The starting design is a nanobody of 121 residues that sits against one face of DotD from Paracidovorax wautersii, a lipoprotein of a type IV secretion system; the sequence used may be only one domain of it. No design described here has been made or tested: the structures are computed, and so is every effect on binding. Residues are numbered sequentially along each chain, not by an antibody scheme.

Target sequence: MSDEQAVPATARIDIDYVGPVENATRLLSRRLGWDFNVAGKKRSEVIVSLRHEQQDSVTILRDIGTQCGQRCDVHVEVVEGGKSSVALSYRD
Starting nanobody sequence: QVQLVESGGGLVQPGGSLRLSCAASGIIFELGIVGWYRQAPGKQRELVARSYDEDTTDYADSVKGRFTISRDNDKSTVYLQMNSLKPEDTAVYYCNIFGFLGDSIRIRGSWGQGTQVTVSS

Backbone model:
Amino acid sequence: MSDEQAVPATARIDIDYVGPVENATRLLSRRLGWDFNVAGKKRSEVIVSLRHEQQDSVTILRDIGTQCGQRCDVHVEVVEGGKSSVALSYRD
Amino acid sequence: QVQLVESGGGLVQPGGSLRLSCAASGIIFELGIVGWYRQAPGKQRELVARSYDEDTTDYADSVKGRFTISRDNDKSTVYLQMNSLKPEDTAVYYCNIFGFLGDSIRIRGSWGQGTQVTVSS
């Protein structure tokens, strides 16, 4: 029902968001039509601050990963002709 | 711009029930991550319930089994059914949405103005 119109990773988007990392990673993955997985135990919400204009989703995901610091990791796997994925892993 | 209109708060006795509603406009609601948060006087805003999609929800431990989040994509509305209310549930409740605007390009988060829930005997 939702996400039948997934966009390519090169599509440009604008984001202005301050909030939990999981919301951002999940929304971007859903828009791309990619698998999304969450692993590890979350002690508290990890807050990211995203302000991008006309930016592709992979670059935004990389920024999220940088903002995670030691609290989490964002792993992106692009598979041509197959299922690409994003994994958000919380660190203890 | 994104507008969120909350309703359904009020005064209720312990053990009672309330249903909060939050109607959204200016956003592609069906793709949004929606949630309810609350803030009691002198405390930080805390997550109550969050719907990532139709299958994936997240609840604070203190409300599990008592509160249910649901969404009606046709009405662009998220609900919080609150049963077995306790005095400690007293707070201002805020709805929140994070998603794409109607142009499918811009991603934004937005908060409602809040609705008071008071549980008092």

The nanobody covers a target strand running from I13 to Y17, the neighboring helix from E22 to R31, and a loop holding K42 and E45. CDR3 supplies most of the greasy contact. F98 lies among I15, Y17, N23, A24 and L27, F100 meets L27 and R31, and I105 and I107 lie along the strand, each pairing backbone to backbone with D14. CDR2 is the charged side: R50 forms a salt bridge with target E45, D53 with target R30, and D58 with target K42. Y52 covers E22 and R26, while from CDR1 I33 rests on N23 and the backbone of L31 hydrogen-bonds to target R30. This design is the first current lead.

## Trial 1: R50->K, D58->E, I105->F

R50 bridges to E45 but lies near the like charge of K42. D58 bridges to K42 and lies near E45. I105 touches I13 and pairs with the backbone of D14. The triple mutation is predicted to be damaging, so the current lead is unchanged. K50 keeps the E45 bridge and gains a hydrogen bond to N23. E58 keeps K42 but now has E22 as well as E45 close by, and F105 reaches V7 and I13 without the D14 pairing. That lost pairing may be part of the cost, though the three changes are not separated.

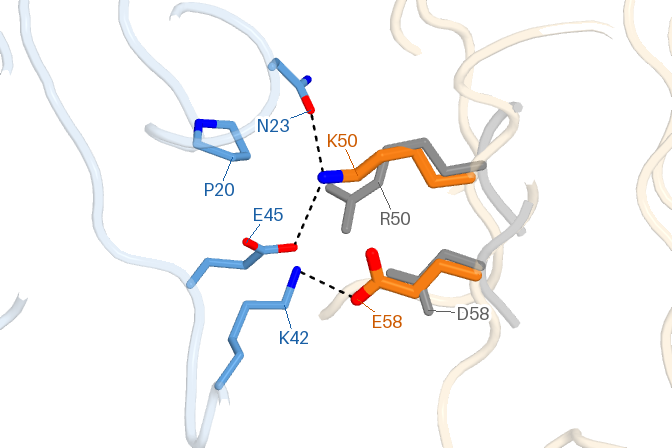
Close-up of R50->K and D58->E, with the old side chains gray, the new ones orange, and target residues including N23, K42 and E45 blue. Here and below, any dashes link polar atoms that lie close in one sampled model; the text follows the consensus of the predictions, so the two can differ.

## Trial 2: F98->H, I105->D

F98 fills the greasy patch around I15, Y17 and L27, and I105 again contributes its I13 contact and D14 pairing. Together the mutations are predicted to be severely damaging, and the lead stands. The model gives no dependable placement for either new side chain. A likely reason is polarity: histidine suits a greasy patch poorly, and aspartate brings a negative charge close to D14.

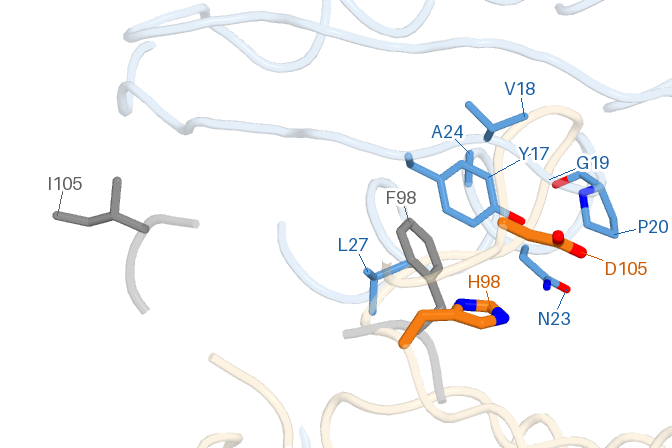
Close-up of F98->H and I105->D, the variant laid onto the earlier design's pose, with target residues including Y17, N23 and L27.

## Trial 3: F98->Q

This trial changes F98 alone, the residue set among I15, Y17, N23, A24 and L27. The mutation is predicted to be severely damaging; F98 stays in the lead. No trustworthy contacts can be listed for Q98. Since nothing else changes, the loss belongs to this position, and the probable cause is a polar side chain replacing a large greasy one.

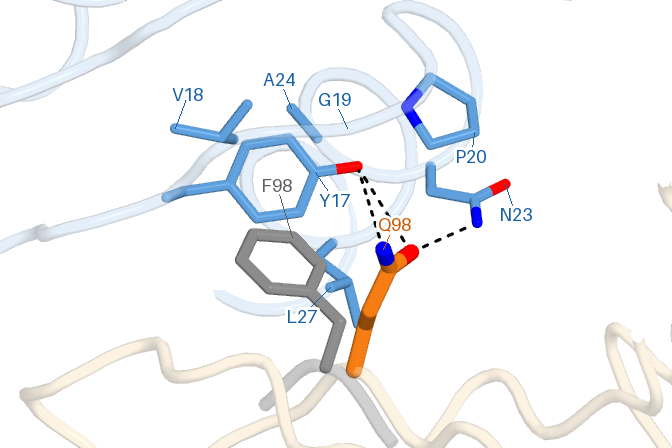
Close-up of F98->Q beside target residues including Y17, N23, A24 and L27.

## Trial 4: R106->Y, G109->K

R106 lies against D14, and G109 makes only slight contact with D16. The pair is predicted to be strongly damaging, so neither change is carried forward. The variant's pose is too uncertain to describe new contacts. Tyrosine lacks the positive charge that suits D14, which may matter here, but the share owed to K109 is unknown.

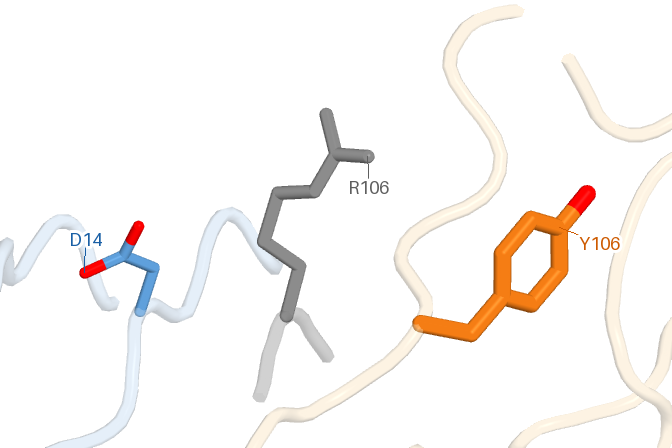
Close-up of R106->Y, the variant laid onto the earlier design's pose, with target residue D14.

## Trial 5: F100->L, R106->K

F100 covers L27 and R31, while R106 again sits on D14. This pair is predicted to be damaging, and the current lead holds. L100 retains only a light touch on R31, and K106 only a light touch on D14; I107 gains contact with R31. The smaller leucine probably gives up greasy surface against L27, although the pair does not show which mutation costs more.

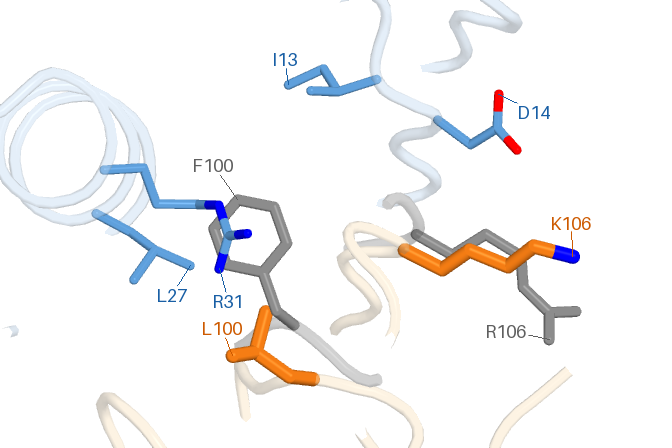
Close-up of F100->L and R106->K, with target residues I13, D14, L27 and R31.

## Trial 6: T56->Q

T56 sits at the edge of the interface, with little more than a graze against R26. Changing it to glutamine is predicted to be damaging, and T56 remains. The position of Q56 is not reliably modelled. With so little contact to lose, the recorded interface does not explain the result.

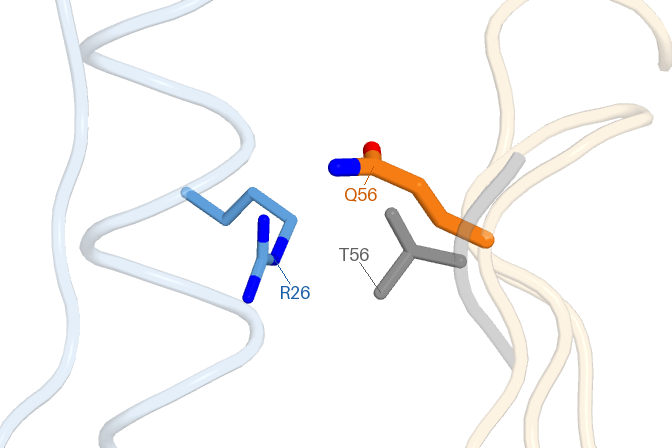
Close-up of T56->Q near target residue R26.

## Trial 7: R50->K, I105->V

R50 holds its salt bridge with E45 near K42, and I105 has its I13 contact and D14 pairing. The two mutations are predicted to be tolerated, with no clear change in either direction; the lead keeps R50 and I105. K50 now hydrogen-bonds to N23 but no longer bridges to E45, while V105 preserves the strand pairing and touches I13 and D14. D58 is also no longer close to E45. Valine is greasy like isoleucine, which probably helps it stand in at 105.

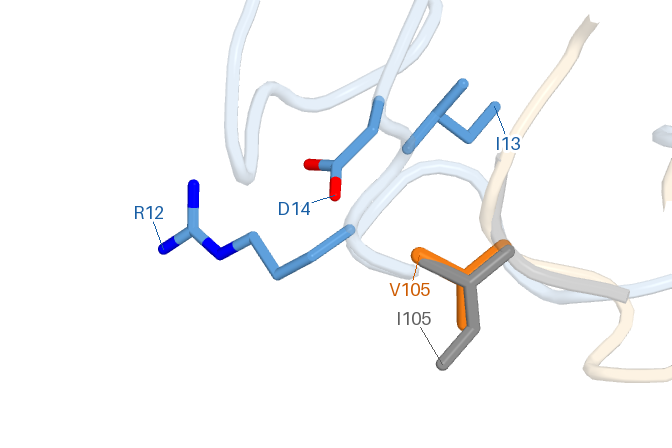
Close-up of I105->V, with target residues R12, I13 and D14.

## Trial 8: D53->W, R108->P

D53 forms a salt bridge with target R30, and R108 lightly touches D14, I15 and D16. The combination is predicted to be severely damaging, leaving the lead as it is. Neither W53 nor P108 has a contact that can be trusted. Tryptophan carries no negative charge to answer target R30, a plausible part of the loss, with the effect of P108 unresolved.

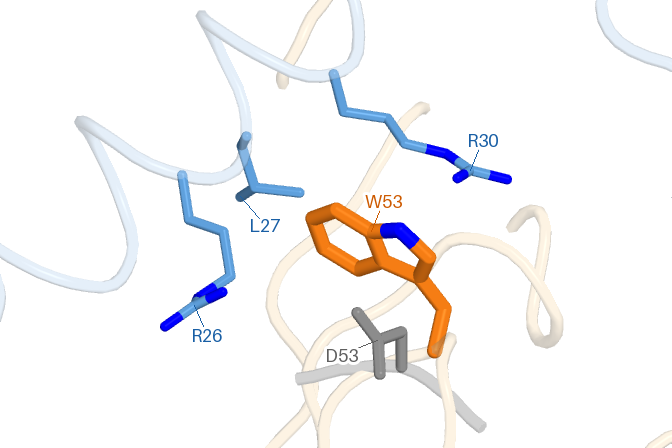
Close-up of D53->W, with target residues R26, L27 and R30.

## Trial 9: S104->K, I107->T

S104 makes slight contact with R31. I107 is more deeply engaged, touching I13, I15 and L27 and pairing with the D14 backbone. Together the mutations are predicted to be damaging, so the lead retains both residues. The whole pose shifts: T107 pairs with D16 and touches Y17, K104 lies against D14, and I105 moves to I15 and D16. I33 gains L27, while F98 loses L27 and R106 loses D14. Threonine is smaller and more polar than isoleucine, perhaps too much so for this greasy spot.

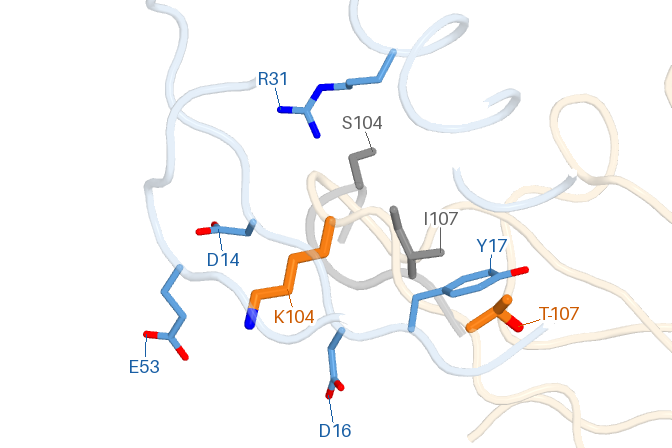
Close-up of I107->T and S104->K, the old binder laid onto the new pose, with target residues including D14, D16, Y17 and R31.

## Trial 10: I107->Q, R108->K

I107 again provides contact with I13, I15 and L27 plus the D14 pairing, and R108 only brushes D14, I15 and D16. The pair is predicted to be strongly damaging, and the current lead stays put. The new contacts cannot be stated with confidence. Glutamine's polarity is the likelier problem, since K108 keeps the positive charge of arginine, but the pair does not prove it.

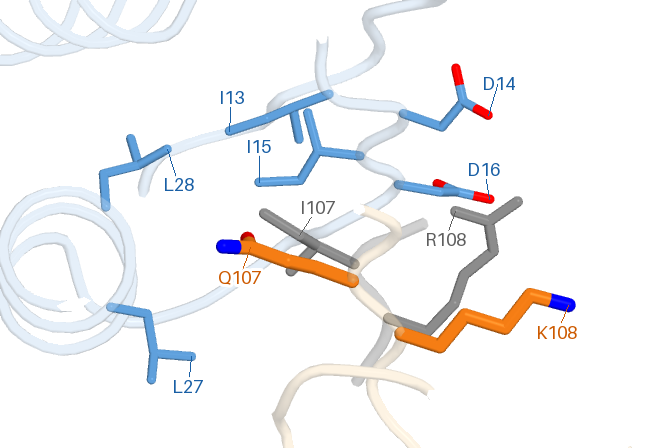
Close-up of I107->Q and R108->K, with target residues including I13, D14, I15 and L27.

## Trial 11: L31->I, G99->L

The backbone of L31 hydrogen-bonds to target R30, and G99 comes lightly against L27. These mutations are predicted to be damaging, so L31 and G99 remain. Neither replacement is placed reliably. The added bulk at 99 may crowd the interface, but the known contacts do not settle the matter.

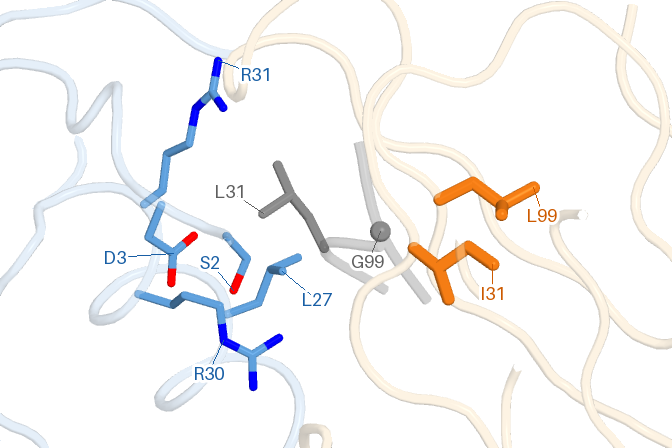
Close-up of L31->I and G99->L, the variant laid onto the earlier design's pose, with target residues including D3, L27, R30 and R31.

## Trial 12: D53->S, E54->D, I105->Y

D53 bridges to target R30, E54 has no lasting target contact, and I105 touches I13 while pairing with D14. The triple mutation is predicted to be severely damaging; all three original residues stay. The model offers no firm contacts for the replacements. Serine, like tryptophan in trial 8, lacks the charge that pairs with target R30, which may contribute, but three changes at once blur the cause.

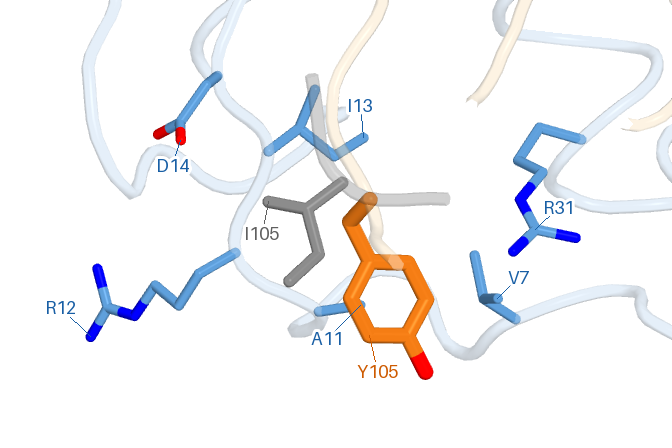
Close-up of I105->Y, with target residues including V7, I13, D14 and R31.

## Trial 13: I107->V

I107 is changed alone here, a residue touching I13, I15 and L27 and pairing with the backbone of D14. The mutation is predicted to be advantageous, and V107 enters the current lead. It keeps the D14 pairing and the contacts with I15 and L27, giving up I13. Valine is still greasy but slightly smaller, so it may fit with less crowding.

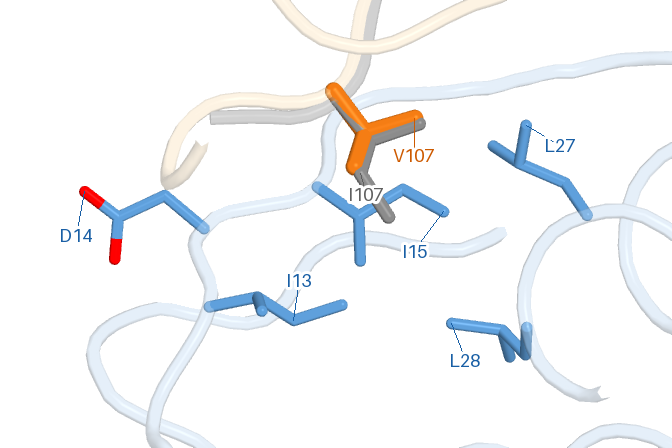
Close-up of I107->V, with target residues including I13, D14, I15 and L27.

## Trial 14: Y52->M, D58->A, S104->Y

In the current lead, Y52 covers E22 and R26 and its backbone hydrogen-bonds to target R30. D58 bridges to K42 near E45, and the backbone of S104 hydrogen-bonds to R31. Together the mutations are predicted to be strongly damaging, and none is kept. No new contact can be assigned confidently. Alanine cannot pair with the charge of K42, one likely loss among three untested separately.

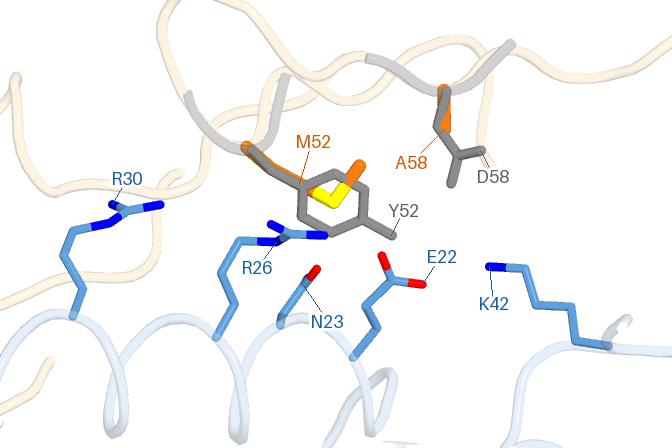
Close-up of Y52->M and D58->A, with target residues including E22, R26, R30 and K42.

## Trial 15: D103->G, G109->N

Neither D103 nor G109 has a lasting contact with the target in the current lead. The pair is predicted to be tolerated, about level with the lead, which does not change. N109 now touches Y17, while G103 remains without steady contact. The backbone of E30 gains a hydrogen bond to target R30, and L31 trades its own for contact with R31. S104 loses its bond to R31, and binder R71 comes near the like charge of target R30. These gains and losses may roughly cancel.

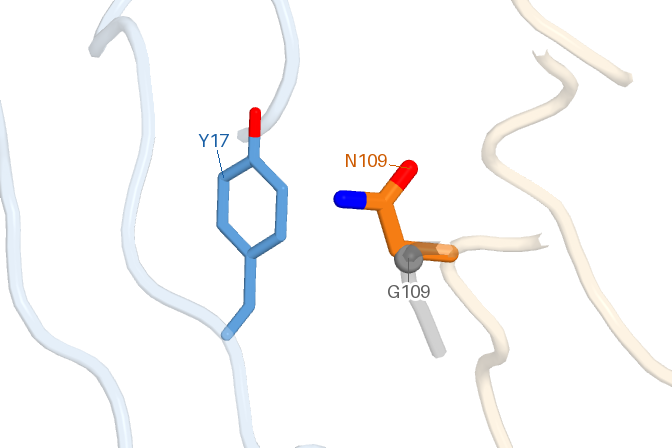
Close-up of G109->N beside target residue Y17.

## Trial 16: I33->N

I33 rests on N23 of the target helix and is the only residue changed. The mutation is predicted to be severely damaging, so I33 stays. N33 has no reliably modelled contacts. Asparagine is far more polar than isoleucine, and the position probably depends on a greasy side chain even though its listed neighbor is polar.

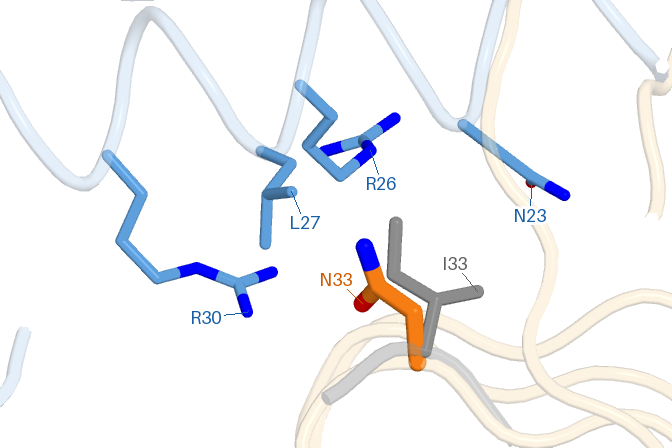
Close-up of I33->N, the variant laid onto the earlier design's pose, with target residues N23, R26, L27 and R30.

## Trial 17: I33->L, I105->T

I33 still rests on N23, and I105 touches I13 and pairs with D14. The pair is predicted to be strongly damaging, and the lead is unaltered. The replacements cannot be placed with confidence. Leucine is as greasy as isoleucine, so polarity cannot explain a loss at 33; the contacts leave open whether shape there or the change at 105 is to blame.

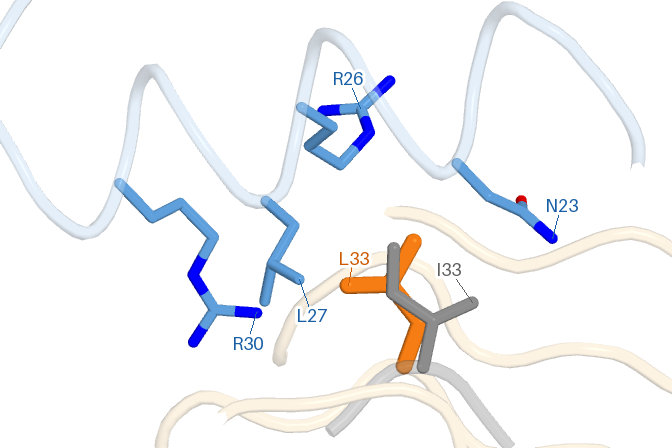
Close-up of I33->L, with target residues N23, R26, L27 and R30.

## Trial 18: E30->R, I105->N, G109->N

E30 and G109 lack steady contacts, while I105 has its usual I13 contact and D14 pairing. The triple mutation is predicted to be advantageous, and all three changes join V107 in the current lead. Binder R30 forms a salt bridge with target E4, and its backbone hydrogen-bonds to target R30. N105 keeps I13 and the D14 pairing and adds a hydrogen bond to R31; N109 touches Y17. I28 gains D3 and R106 bridges to D14, whereas L31 and S104 lose their backbone bonds and binder R71 nears target R30. The opposite charges of binder R30 and E4 plausibly help, but credit cannot be divided.

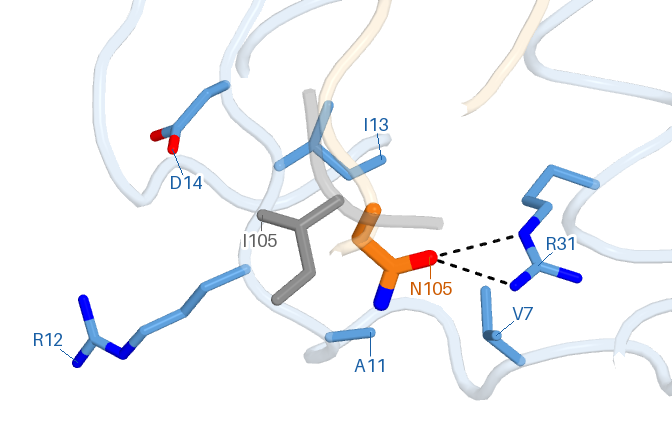
Close-up of I105->N, with target residues including V7, I13, D14 and R31.

## Trial 19: F98->L, G102->P

F98 now touches Y17, N23, A24 and L27, and G102 lightly meets D3. The pair is predicted to be advantageous, and both mutations are carried forward. L98 keeps Y17, N23 and L27 but leaves A24, P102 still has only its slight D3 contact, D53 gains contact with target R30, and L31 loses it. Leucine remains greasy, unlike histidine or glutamine, which may be why it suits this patch; the part played by P102 is unknown.

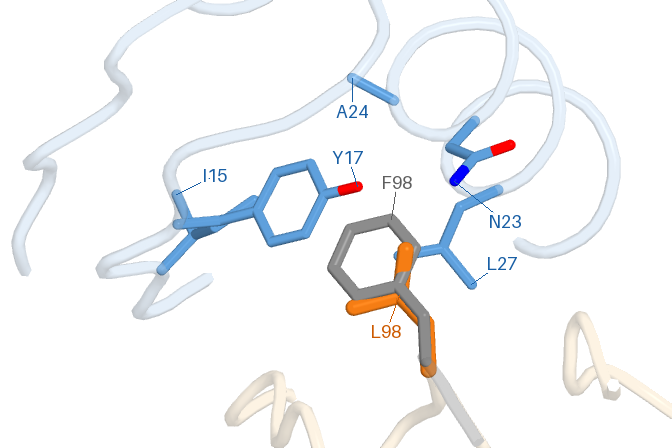
Close-up of F98->L, with target residues I15, Y17, N23, A24 and L27.

## The overall best design

The design from trial 19 is the overall best, predicted to be far better than the start. It carries E30->R, F98->L, G102->P, I105->N, I107->V and G109->N.

Final nanobody sequence: QVQLVESGGGLVQPGGSLRLSCAASGIIFRLGIVGWYRQAPGKQRELVARSYDEDTTDYADSVKGRFTISRDNDKSTVYLQMNSLKPEDTAVYYCNILGFLPDSNRVRNSWGQGTQVTVSS

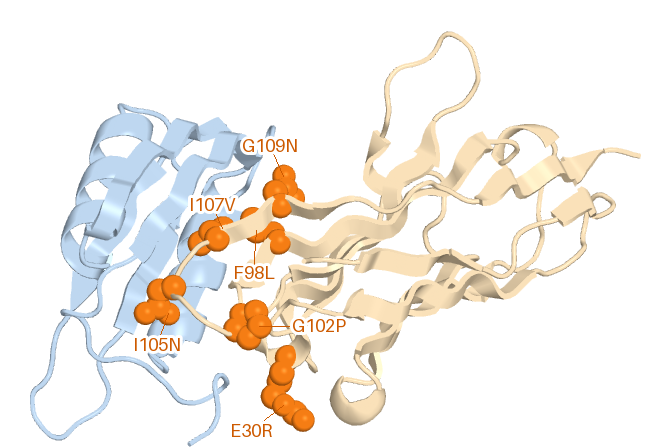
The whole final complex, with the target pale blue, the binder pale orange, and the side chains that differ from the start shown as orange spheres.

## What this target wants from a binder

The predictions favor a greasy CDR3 core. Position 98 wants a greasy side chain against Y17, N23 and L27: leucine appears in an improved pair, while glutamine alone is strongly damaging. Position 107 favors valine, which improves the design by itself; threonine and glutamine both appear in losing combinations. F100 is best kept, though its one replacement was tested alongside another change.

Position 105 needs to pair with the D14 backbone and touch I13. Valine and asparagine both do so in tolerated or improved combinations, so greasiness is not essential there; phenylalanine, tyrosine, threonine and aspartate occur only in losing ones. I33 should stay, since asparagine alone is strongly damaging and leucine fails in a pair.

Charge matters around this core. An arginine at 30 can meet E4, and R106 suits D14. Acidic residues at 53 and 54 suit target R30, and every trial replacing D53 is strongly damaging, though always in combination. R50 pairs with E45, with lysine a possible but unproven substitute. D58 also looks worth keeping, although its bridge to K42 is absent from the final interface. Asparagine at 109 adds contact with Y17, with uncertain benefit.

What to avoid, on these predictions, is a polar side chain at 98 or 107, the loss of negative charge at 53, and the assumption that edge positions are free: T56->Q is damaging for reasons the contacts do not reveal.